The surface that the binder covered on its target, a META domain-containing protein from Corynebacterium, was a patch of beta strands bordered by loops. The strands offered both charged and nonpolar side chains, and one loop presented a tryptophan. An 84-residue minibinder lay across this patch with its second and third helices.

Target sequence: MGTRRFRGASAVGLLAVSALGLSACGTDEAPLGSTQWQVTSVFDASNRPHQLAESLQGRSFLVFGEDSFTGASGCISLSGDLQWNEDASEMSIGEVHSEEFGDARCVPGDEDVADRLSSVLRDGTLHVSRPSDTSLRLQRVDPDSPQWQATGSVEFISGA

Starting binder sequence: DPFAEIDRIEDEIDREFAAAGGGFAEMREQAAIYRERNRQLRQAYRAASGRSRLYRDHYEAKKRELLEFLRYLREDVREARRAQ

Predicted structure:
């Protein structure tokens, strides 16, 4: 009568589960990771101040994934598809979708910031620059404009 | 003075425009846009002076980018004047 009833089956099953759990961190990080990029300034065509007012700082953010972005301006959710170029120096965005959250915790300015963000991001190719480890800038590319021409842009901080 | 180089380049651009007399409407408009950006950045920079290193580094980076755009504008104004 053999005494090896449980010899290999249990250990093999546990190792397979453990290996899957460890790989959940992934090797396919988006070029900007999973960072919440908080908006500090919007440079659009309007006459509004570029720097967000102190009361609006910290209410707006975006996360840029591999093929989409998500985020919010206070009570307004924002999302869309994106495509990266080969060296991740540019992202292209078509439509920007916005919806109001159901909890209705809007403050004055939430919708305006969402609209200004959409106007800079939508239907464009945006040059990605990192002036520091905690700073991000997206600037609309216009190949017919000189480098000094002020195109639409958004500036962000992380780590807050 | 953390804005001394920006101020110097803005003054150089103004001298180029004064020497030209008229013309350069698009470049003059962009120079005005960048003066307004400088003004707002100074306010944010002063407001951040007592805040965390994170905010100070952020506004230092924005200052460097503004300086880069002004250097491009200065060179193009100078080139356009030489072509006349």
């Amino acid at each position: 009568m053999g005494t090896r009833r449980f010899r290999g089956a249990s250990a093999v099953g546990l190792l397979a589960v453990s290996a899957l759990g460890l790989s959940a961190c992934g090797t396919d990080e988006a070029p900007l990771g999973s960072t919440q990029w908080q908006v500090t300034s919007v440079f659009d065509a309007s006459n509004r101040p570029h720097q967000l007012a102190e009361s609006l700082q910290g209410r707006s953010f975006l996360v840029f994934g591999e093929d989409s972005f998500t985020g919010a301006s206070g009570c307004i959710s924002l999302s869309g598809d994106l495509q990266w170029n080969e060296d991740a120096s540019e992202m292209s965005i078509g439509e920007v979708h916005s919806e109001e959250f159901g909890d209705a915790r809007c403050v004055p300015g939430d919708e305006d910031v969402a609209d200004r963000l959409s106007s800079v991001l939508r239907d464009g190719t945006l040059h990605v620059s990192r002036p520091s480890d905690t700073s991000l800038r997206l600037q609309r590319v216009d190949p017919d404009s000189p480098q000094w021409q002020a195109t639409g842009s958004v500036e962000f901080i992380s780590g807050a | 003075d953390p804005f001394a180089e920006i101020d110097r380049i803005e003054d150089e651009i103004d001298r180029e425009f004064a020497a030209a007399g008229g013309g350069f409407a698009e470049m003059r408009e962009q120079a005005a846009i960048y003066r307004e950006r400088n003004r707002q950045l100074r306010q944010a920079y002063r407001a951040a002076s007592g805040r965390s290193r994170l905010y100070r580094d952020h506004y230092e980076a924005k200052k460097r980018e503004l300086l880069e755009f002004l250097r491009y504008l200065r060179e193009d104004v100078r080139e356009a004047r030489r072509a006349q």

All structures and binding effects described here came from computation, not from measurement. Each variant was made from the best design so far, called the parent, and replaced it only if predicted to bind better.

## Variant 1: Glu65 and Phe69

The binder's glutamate 65 was changed to aspartate and phenylalanine 69 to asparagine. Glu65 had formed a salt bridge with target Arg137 and a hydrogen bond with Ser129, while Phe69 rested against Arg137. The variant seemed, in the prediction, to bind less strongly than the parent. It could not be placed reliably on the target, but both shorter side chains may have fallen short of their partners.

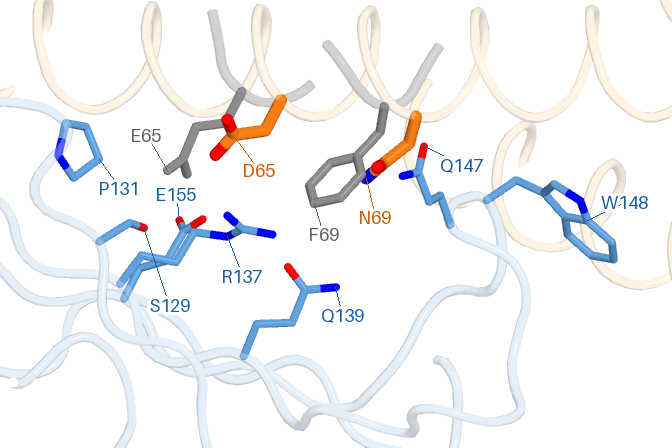
Glutamate 65 to aspartate and phenylalanine 69 to asparagine, with old side chains gray, new ones orange, and target residues, including Ser129 and Arg137, blue. These views use one predicted model apiece and draw its polar contacts as dashes; some don't hold up in repeat predictions, and the text doesn't count them.

## Variant 2: Ala44

Alanine 44, which only grazed target Gln51 from the second helix, was changed to leucine. The predicted effect was to reduce binding relative to the parent. No dependable arrangement of the complex emerged; possibly the site had too little room for leucine.

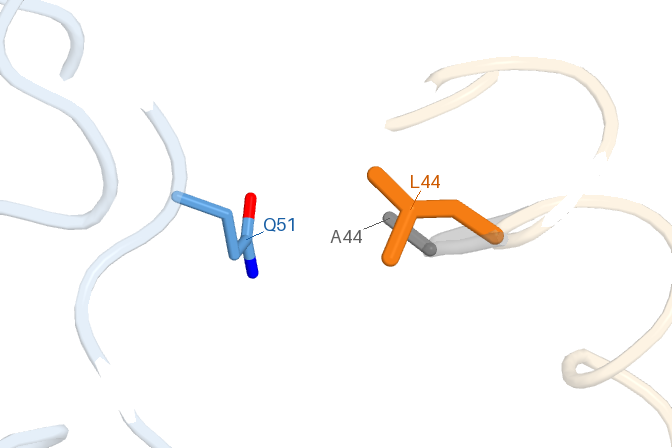
Alanine 44 to leucine, beside target Gln51.

## Variant 3: Ile33 and Leu54

Isoleucine 33 was changed to methionine and leucine 54 to isoleucine. Ile33 had brushed target Ala150, and Leu54 had lain against target Thr134, Ile157, Gly159 and Ala160. Carrying both mutations, the binder was predicted to bind like the parent, which was retained. Met33 settled against Ala150, while Ile54 lost only Ala160, so the changes may have been minor or offsetting.

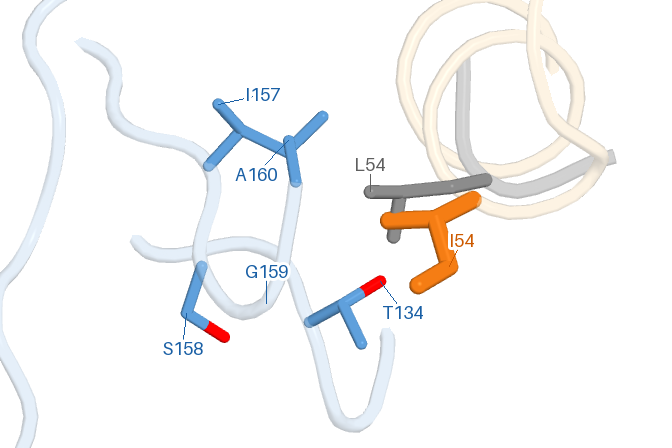
Leucine 54 to isoleucine, with target Thr134, Ile157, Gly159 and Ala160.

## Variant 4: Met27

Methionine 27, which leaned on target Trp148 from the second helix, was changed to phenylalanine. In computed binding, the variant was improved, and it became the parent. Phe27 kept the contact with Trp148, and binder Phe69 gained one with target Gln147. A rigid ring plausibly fitted the flat tryptophan better than flexible methionine had.

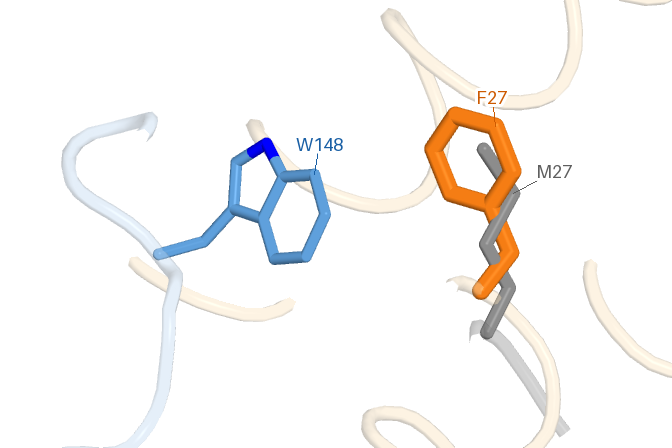
Methionine 27 to phenylalanine, beside target Trp148.

## Variant 5: Arg37

Arginine 37, a second-helix residue lying against target Phe43, was changed to leucine. This variant appeared in the model to bind far less strongly than the parent, and its position on the target was uncertain. Leucine can suit an aromatic neighbor, so the loss suggested that arginine's length or charge mattered here.

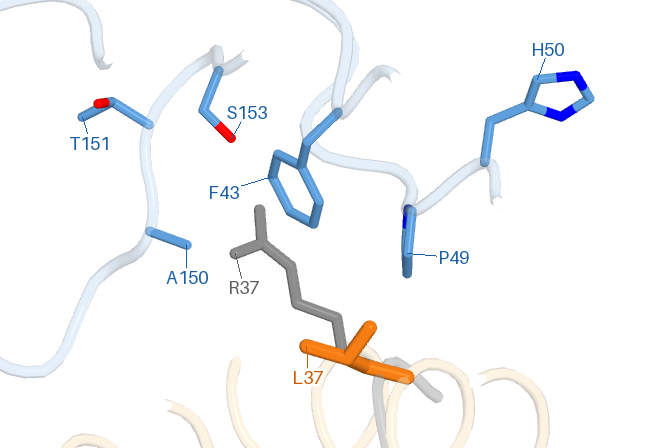
Arginine 37 to leucine, with target Phe43, Pro49 and His50.

## Variant 6: Tyr59 and Leu73

In the third helix, tyrosine 59 was changed to proline and leucine 73 to histidine. Tyr59 had hydrogen-bonded to target Gln51, and Leu73 had touched target Trp148. What the pair did to predicted binding was reduce it sharply. No trustworthy complex was obtained. Proline tends to break helices and histidine is more polar than leucine, so either could have been responsible.

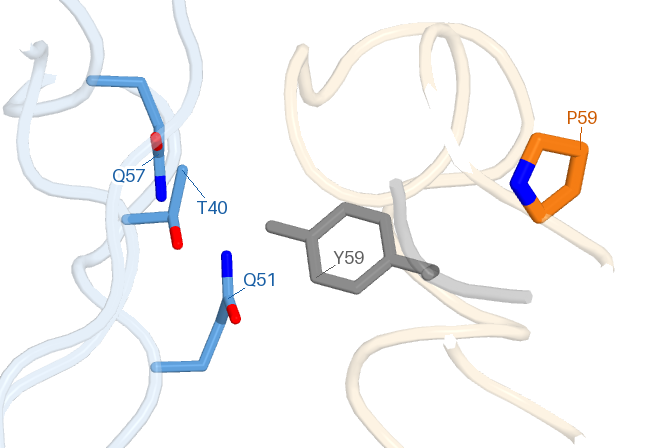
Tyrosine 59 to proline, laid onto the parent's pose, with target Thr40, Gln51 and Gln57.

## Variant 7: Tyr59 and Asp76

Tyrosine 59 was changed to glutamine and aspartate 76 to methionine. The old residues had hydrogen-bonded to target Gln51 and Trp148, respectively. With these mutations, the binder was expected to bind worse than the parent. Gln59 scarcely reached Gln51, and Met76 touched Trp148 without a hydrogen bond. Those lost bonds probably contributed, as may lost packing elsewhere, such as binder Tyr55 against target Ile157.

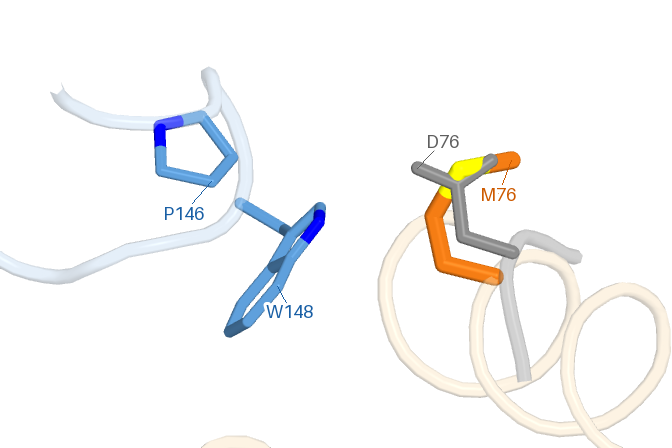
Aspartate 76 to methionine, with target Pro146 and Trp148.

## Variant 8: Phe69

Phenylalanine 69, nestled among target Arg137, Gln147 and Trp148, was changed to tyrosine. Predicted binding was impaired. Tyr69 stayed against Arg137 and formed a hydrogen bond with target Gln139, but left Gln147 and Trp148. The new bond apparently did not repay the packing lost on that loop.

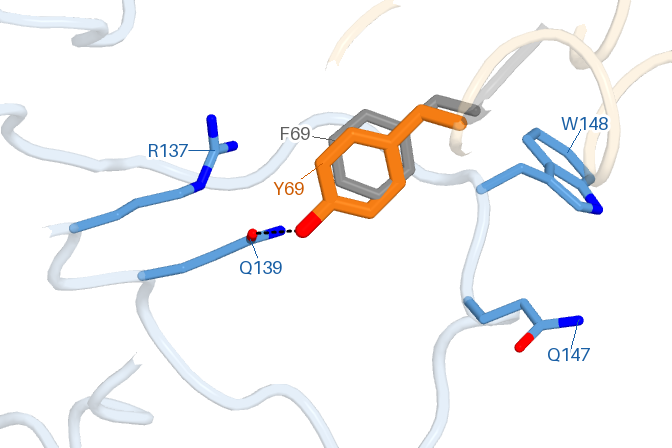
Phenylalanine 69 to tyrosine, with target Arg137, Gln139, Gln147 and Trp148.

## Variant 9: Lys62 and Asp76

Lysine 62 was changed to histidine and aspartate 76 to tyrosine. Lys62 had made a salt bridge with target Glu155 and a hydrogen bond with target Ser41; Asp76 had hydrogen-bonded to target Trp148. The variant seemed, by computation, to bind more strongly than the parent, and both mutations were carried forward. His62 lay against Glu155 and Tyr76 against Trp148, without the earlier polar bonds. Ring packing may have outweighed those losses, though neither mutation could be credited alone.

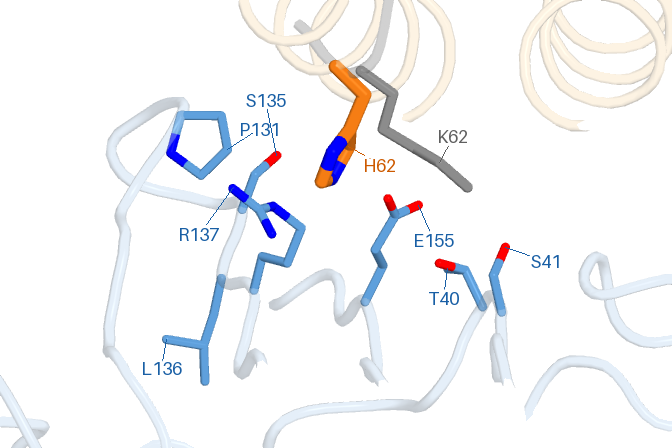
Lysine 62 to histidine, with target Ser41, Pro131, Arg137 and Glu155.

## Variant 10: His62 and Phe69

Histidine 62, against target Glu155, was changed to leucine, and phenylalanine 69, against target Trp148, to tyrosine. Together they did essentially nothing to predicted binding, and the parent stayed. Leu62 still touched Glu155, while Tyr69 hydrogen-bonded to target Arg137 and Gln139. Binder Tyr34 and Tyr72 lost interactions with Trp148, so gains on the strands may have balanced losses on the loop.

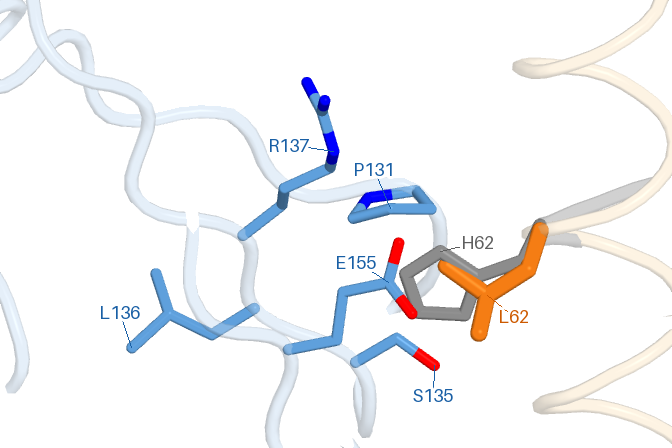
Histidine 62 to leucine, with target Pro131, Arg137 and Glu155.

## Variant 11: Phe27 and His58

Phenylalanine 27 and histidine 58 were each changed to valine. Phe27 had rested on target Trp148; His58 had hydrogen-bonded to target Thr40 and Ser135 and touched Ile157. Carrying the valines, the binder was predicted to bind far worse than the parent, and no reliable placement was found. Valine's short side chain cannot form hydrogen bonds, so the grip on either region could have suffered.

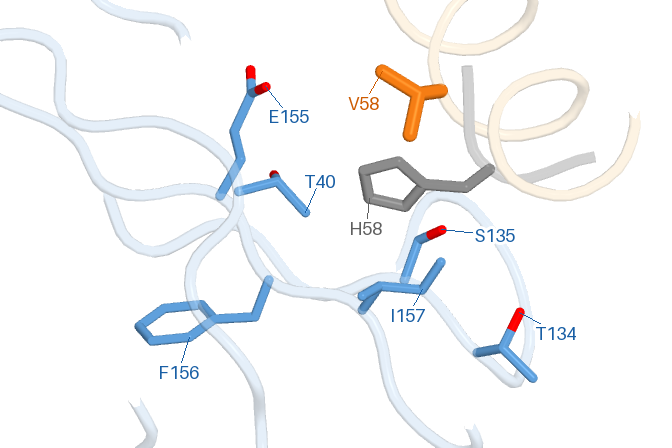
Histidine 58 to valine, laid onto the parent's pose, with target Thr40, Ser135 and Ile157.

## Variant 12: His62 and Tyr72

Histidine 62 and tyrosine 72, which touched target Glu155 and Trp148 respectively, were each changed to glutamate. In modelled binding, the variant was severely impaired. Glu62 hydrogen-bonded to target Ser41 but put a negative charge beside Glu155, and Glu72 left Trp148 and only skimmed target Gln147. Charge repulsion and lost aromatic packing were both likely costs.

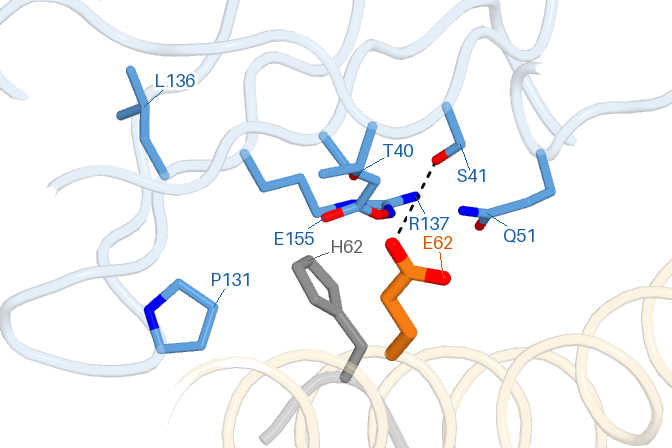
Histidine 62 to glutamate, with target Ser41, Arg137 and Glu155.

## Variant 13: Glu26 and Phe27

Glutamate 26 was changed to aspartate and phenylalanine 27 to glutamine. Both had lain against target Trp148. The prediction suggested stronger binding than the parent's, and this variant became the new parent. Asp26 hardly reached Trp148, whereas Gln27 stayed against it, so that contact did not require a ring. Binder Tyr34 and Gln40 gained hydrogen bonds to the backbone of target Ala150 and Gln51, respectively. The pair may have let the second helix seat better.

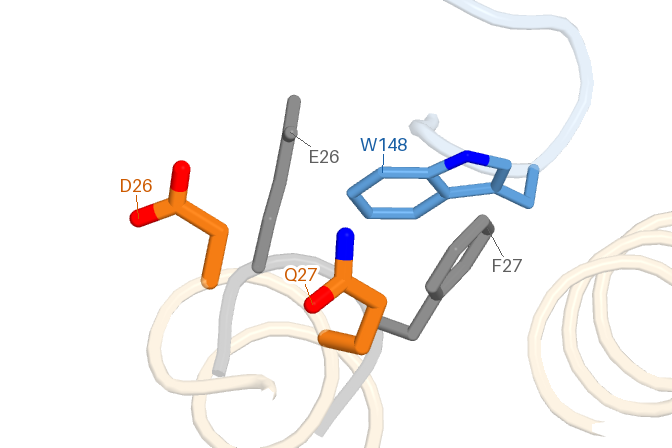
Glutamate 26 to aspartate and phenylalanine 27 to glutamine, beside target Trp148.

## Variant 14: Gln27 and Gln40

Glutamine 27, on target Trp148, was changed to phenylalanine, and glutamine 40 to leucine. Binder Gln40 had hydrogen-bonded to the backbone of target His50 and Gln51. The computed effect was a large reduction in binding. Phe27 still met Trp148 and Leu40 touched target Pro49 and Gln51, but the binder shifted, losing the hydrogen bonds of its Tyr34 and the salt bridge from its Arg51 to target Glu54. Since earlier parents had tolerated Phe27, losing the amide at position 40 was the likelier cause, though it was not tested alone.

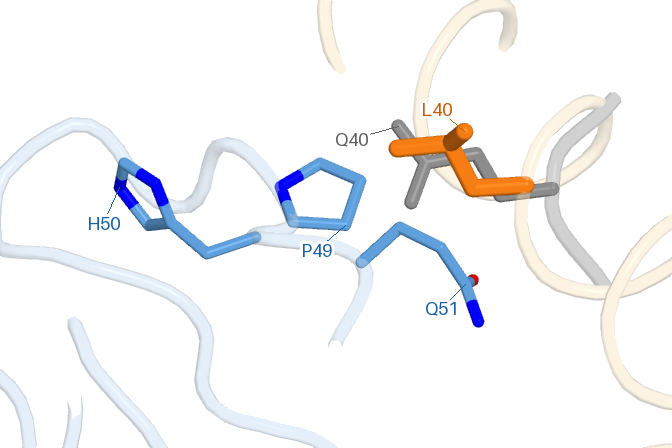
Glutamine 40 to leucine, with target Pro49, His50 and Gln51.

## Variant 15: Gln27 and Gln30

Glutamine 27 was changed to serine and glutamine 30 to leucine. Both had touched target Trp148, and Gln30 also met target Gln149. With this pair, the binder was expected to bind far worse than the parent. Ser27 made no lasting contact, Leu30 kept only Trp148, and binder Tyr34 lost its hold on target Ala150. Serine may have been too short, or leucine a poor match for the loop's polar edge.

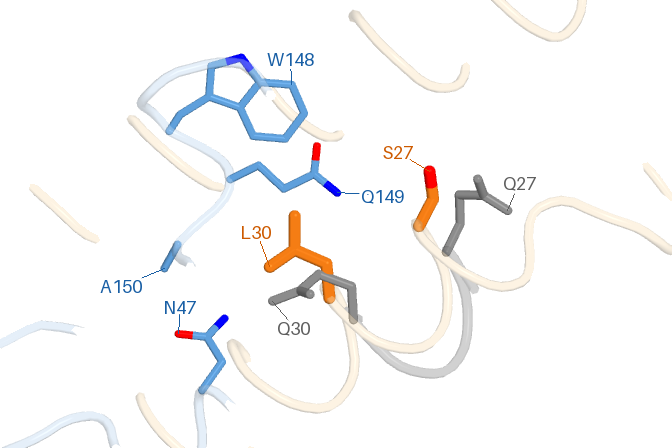
Glutamine 27 to serine and glutamine 30 to leucine, with target Trp148, Gln149 and Ala150.

## Variant 16: Phe69 and Tyr76

Phenylalanine 69, which in this parent touched target Ala150, was changed to methionine, and tyrosine 76, on target Trp148, to leucine. As for predicted binding, it was greatly impaired. Met69 only grazed target Arg137, while Leu76 remained against Trp148. Both replacements were hydrophobic, which suggested that ring shape or size mattered at one or both positions.

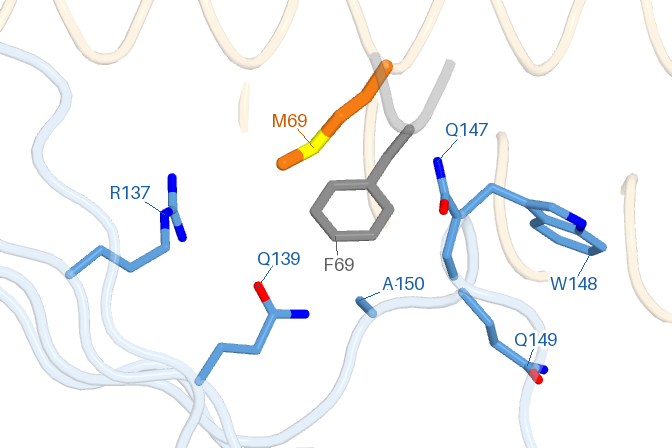
Phenylalanine 69 to methionine, with target Arg137, Trp148 and Ala150.

## Variant 17: Ala44 and Leu54

Alanine 44, against target Gln51, was changed to lysine, and leucine 54, against target Thr134, Ile157 and Gly159, to valine. The variant appeared in the model to bind far less strongly than the parent. Its contacts could not be established, but lysine may have crowded Gln51, or valine may have left a gap.

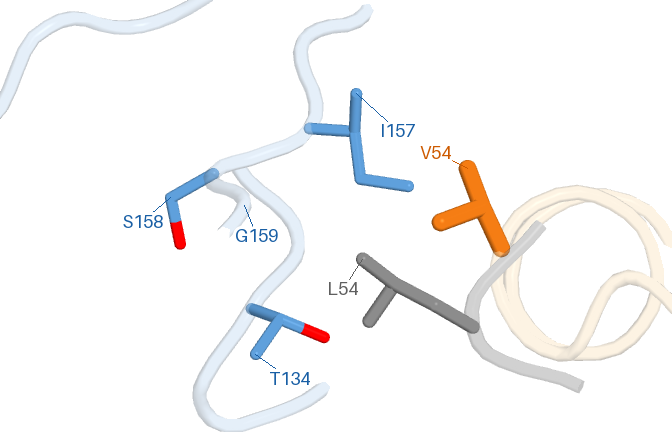
Leucine 54 to valine, laid onto the parent's pose, with target Thr134, Ile157 and Gly159.

## What the predictions favored

The best design was variant 13, predicted to bind far better than the starting binder. Its net mutations were glutamate 26 to aspartate, methionine 27 to glutamine, lysine 62 to histidine and aspartate 76 to tyrosine.

Final binder sequence: DPFAEIDRIEDEIDREFAAAGGGFADQREQAAIYRERNRQLRQAYRAASGRSRLYRDHYEAHKRELLEFLRYLREYVREARRAQ

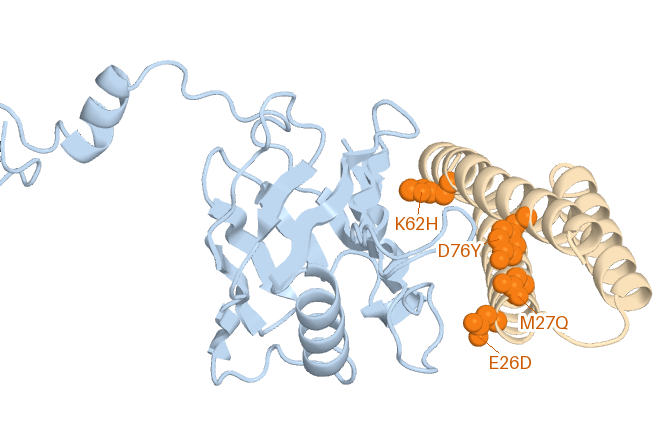
The whole final complex, with the target pale blue, the binder pale orange and side chains that differ from the start as orange spheres.

The predictions favored a binder that surrounded target Trp148 and its loop with sizeable side chains: glutamines at 27 and 30, leucine at 73, and aromatic rings at 34, 69, 72 and 76. Over the strands, they favored binder His58 bonding to target Thr40 and Ser135, binder Glu65 pairing with target Arg137, and histidine, or perhaps leucine, at 62 beside target Glu155. The rest of the interface relied on a long, positive arginine at 37, which in the final complex touched target Phe43 and paired with Glu155, an amide at 40 to reach the target's backbone, a small residue at 44, and leucine or isoleucine at 54.

They disfavored leucine in place of Arg37 or Ala44, and trading packing on the tryptophan loop for a hydrogen bond from position 69. Less certainly, because the evidence came from paired mutations, they argued against proline within the third helix, a negative charge at 62, smaller replacements for the rings at 69, 72 and 76, and nonpolar replacements for the hydrogen-bonding side chains at 40 and 58.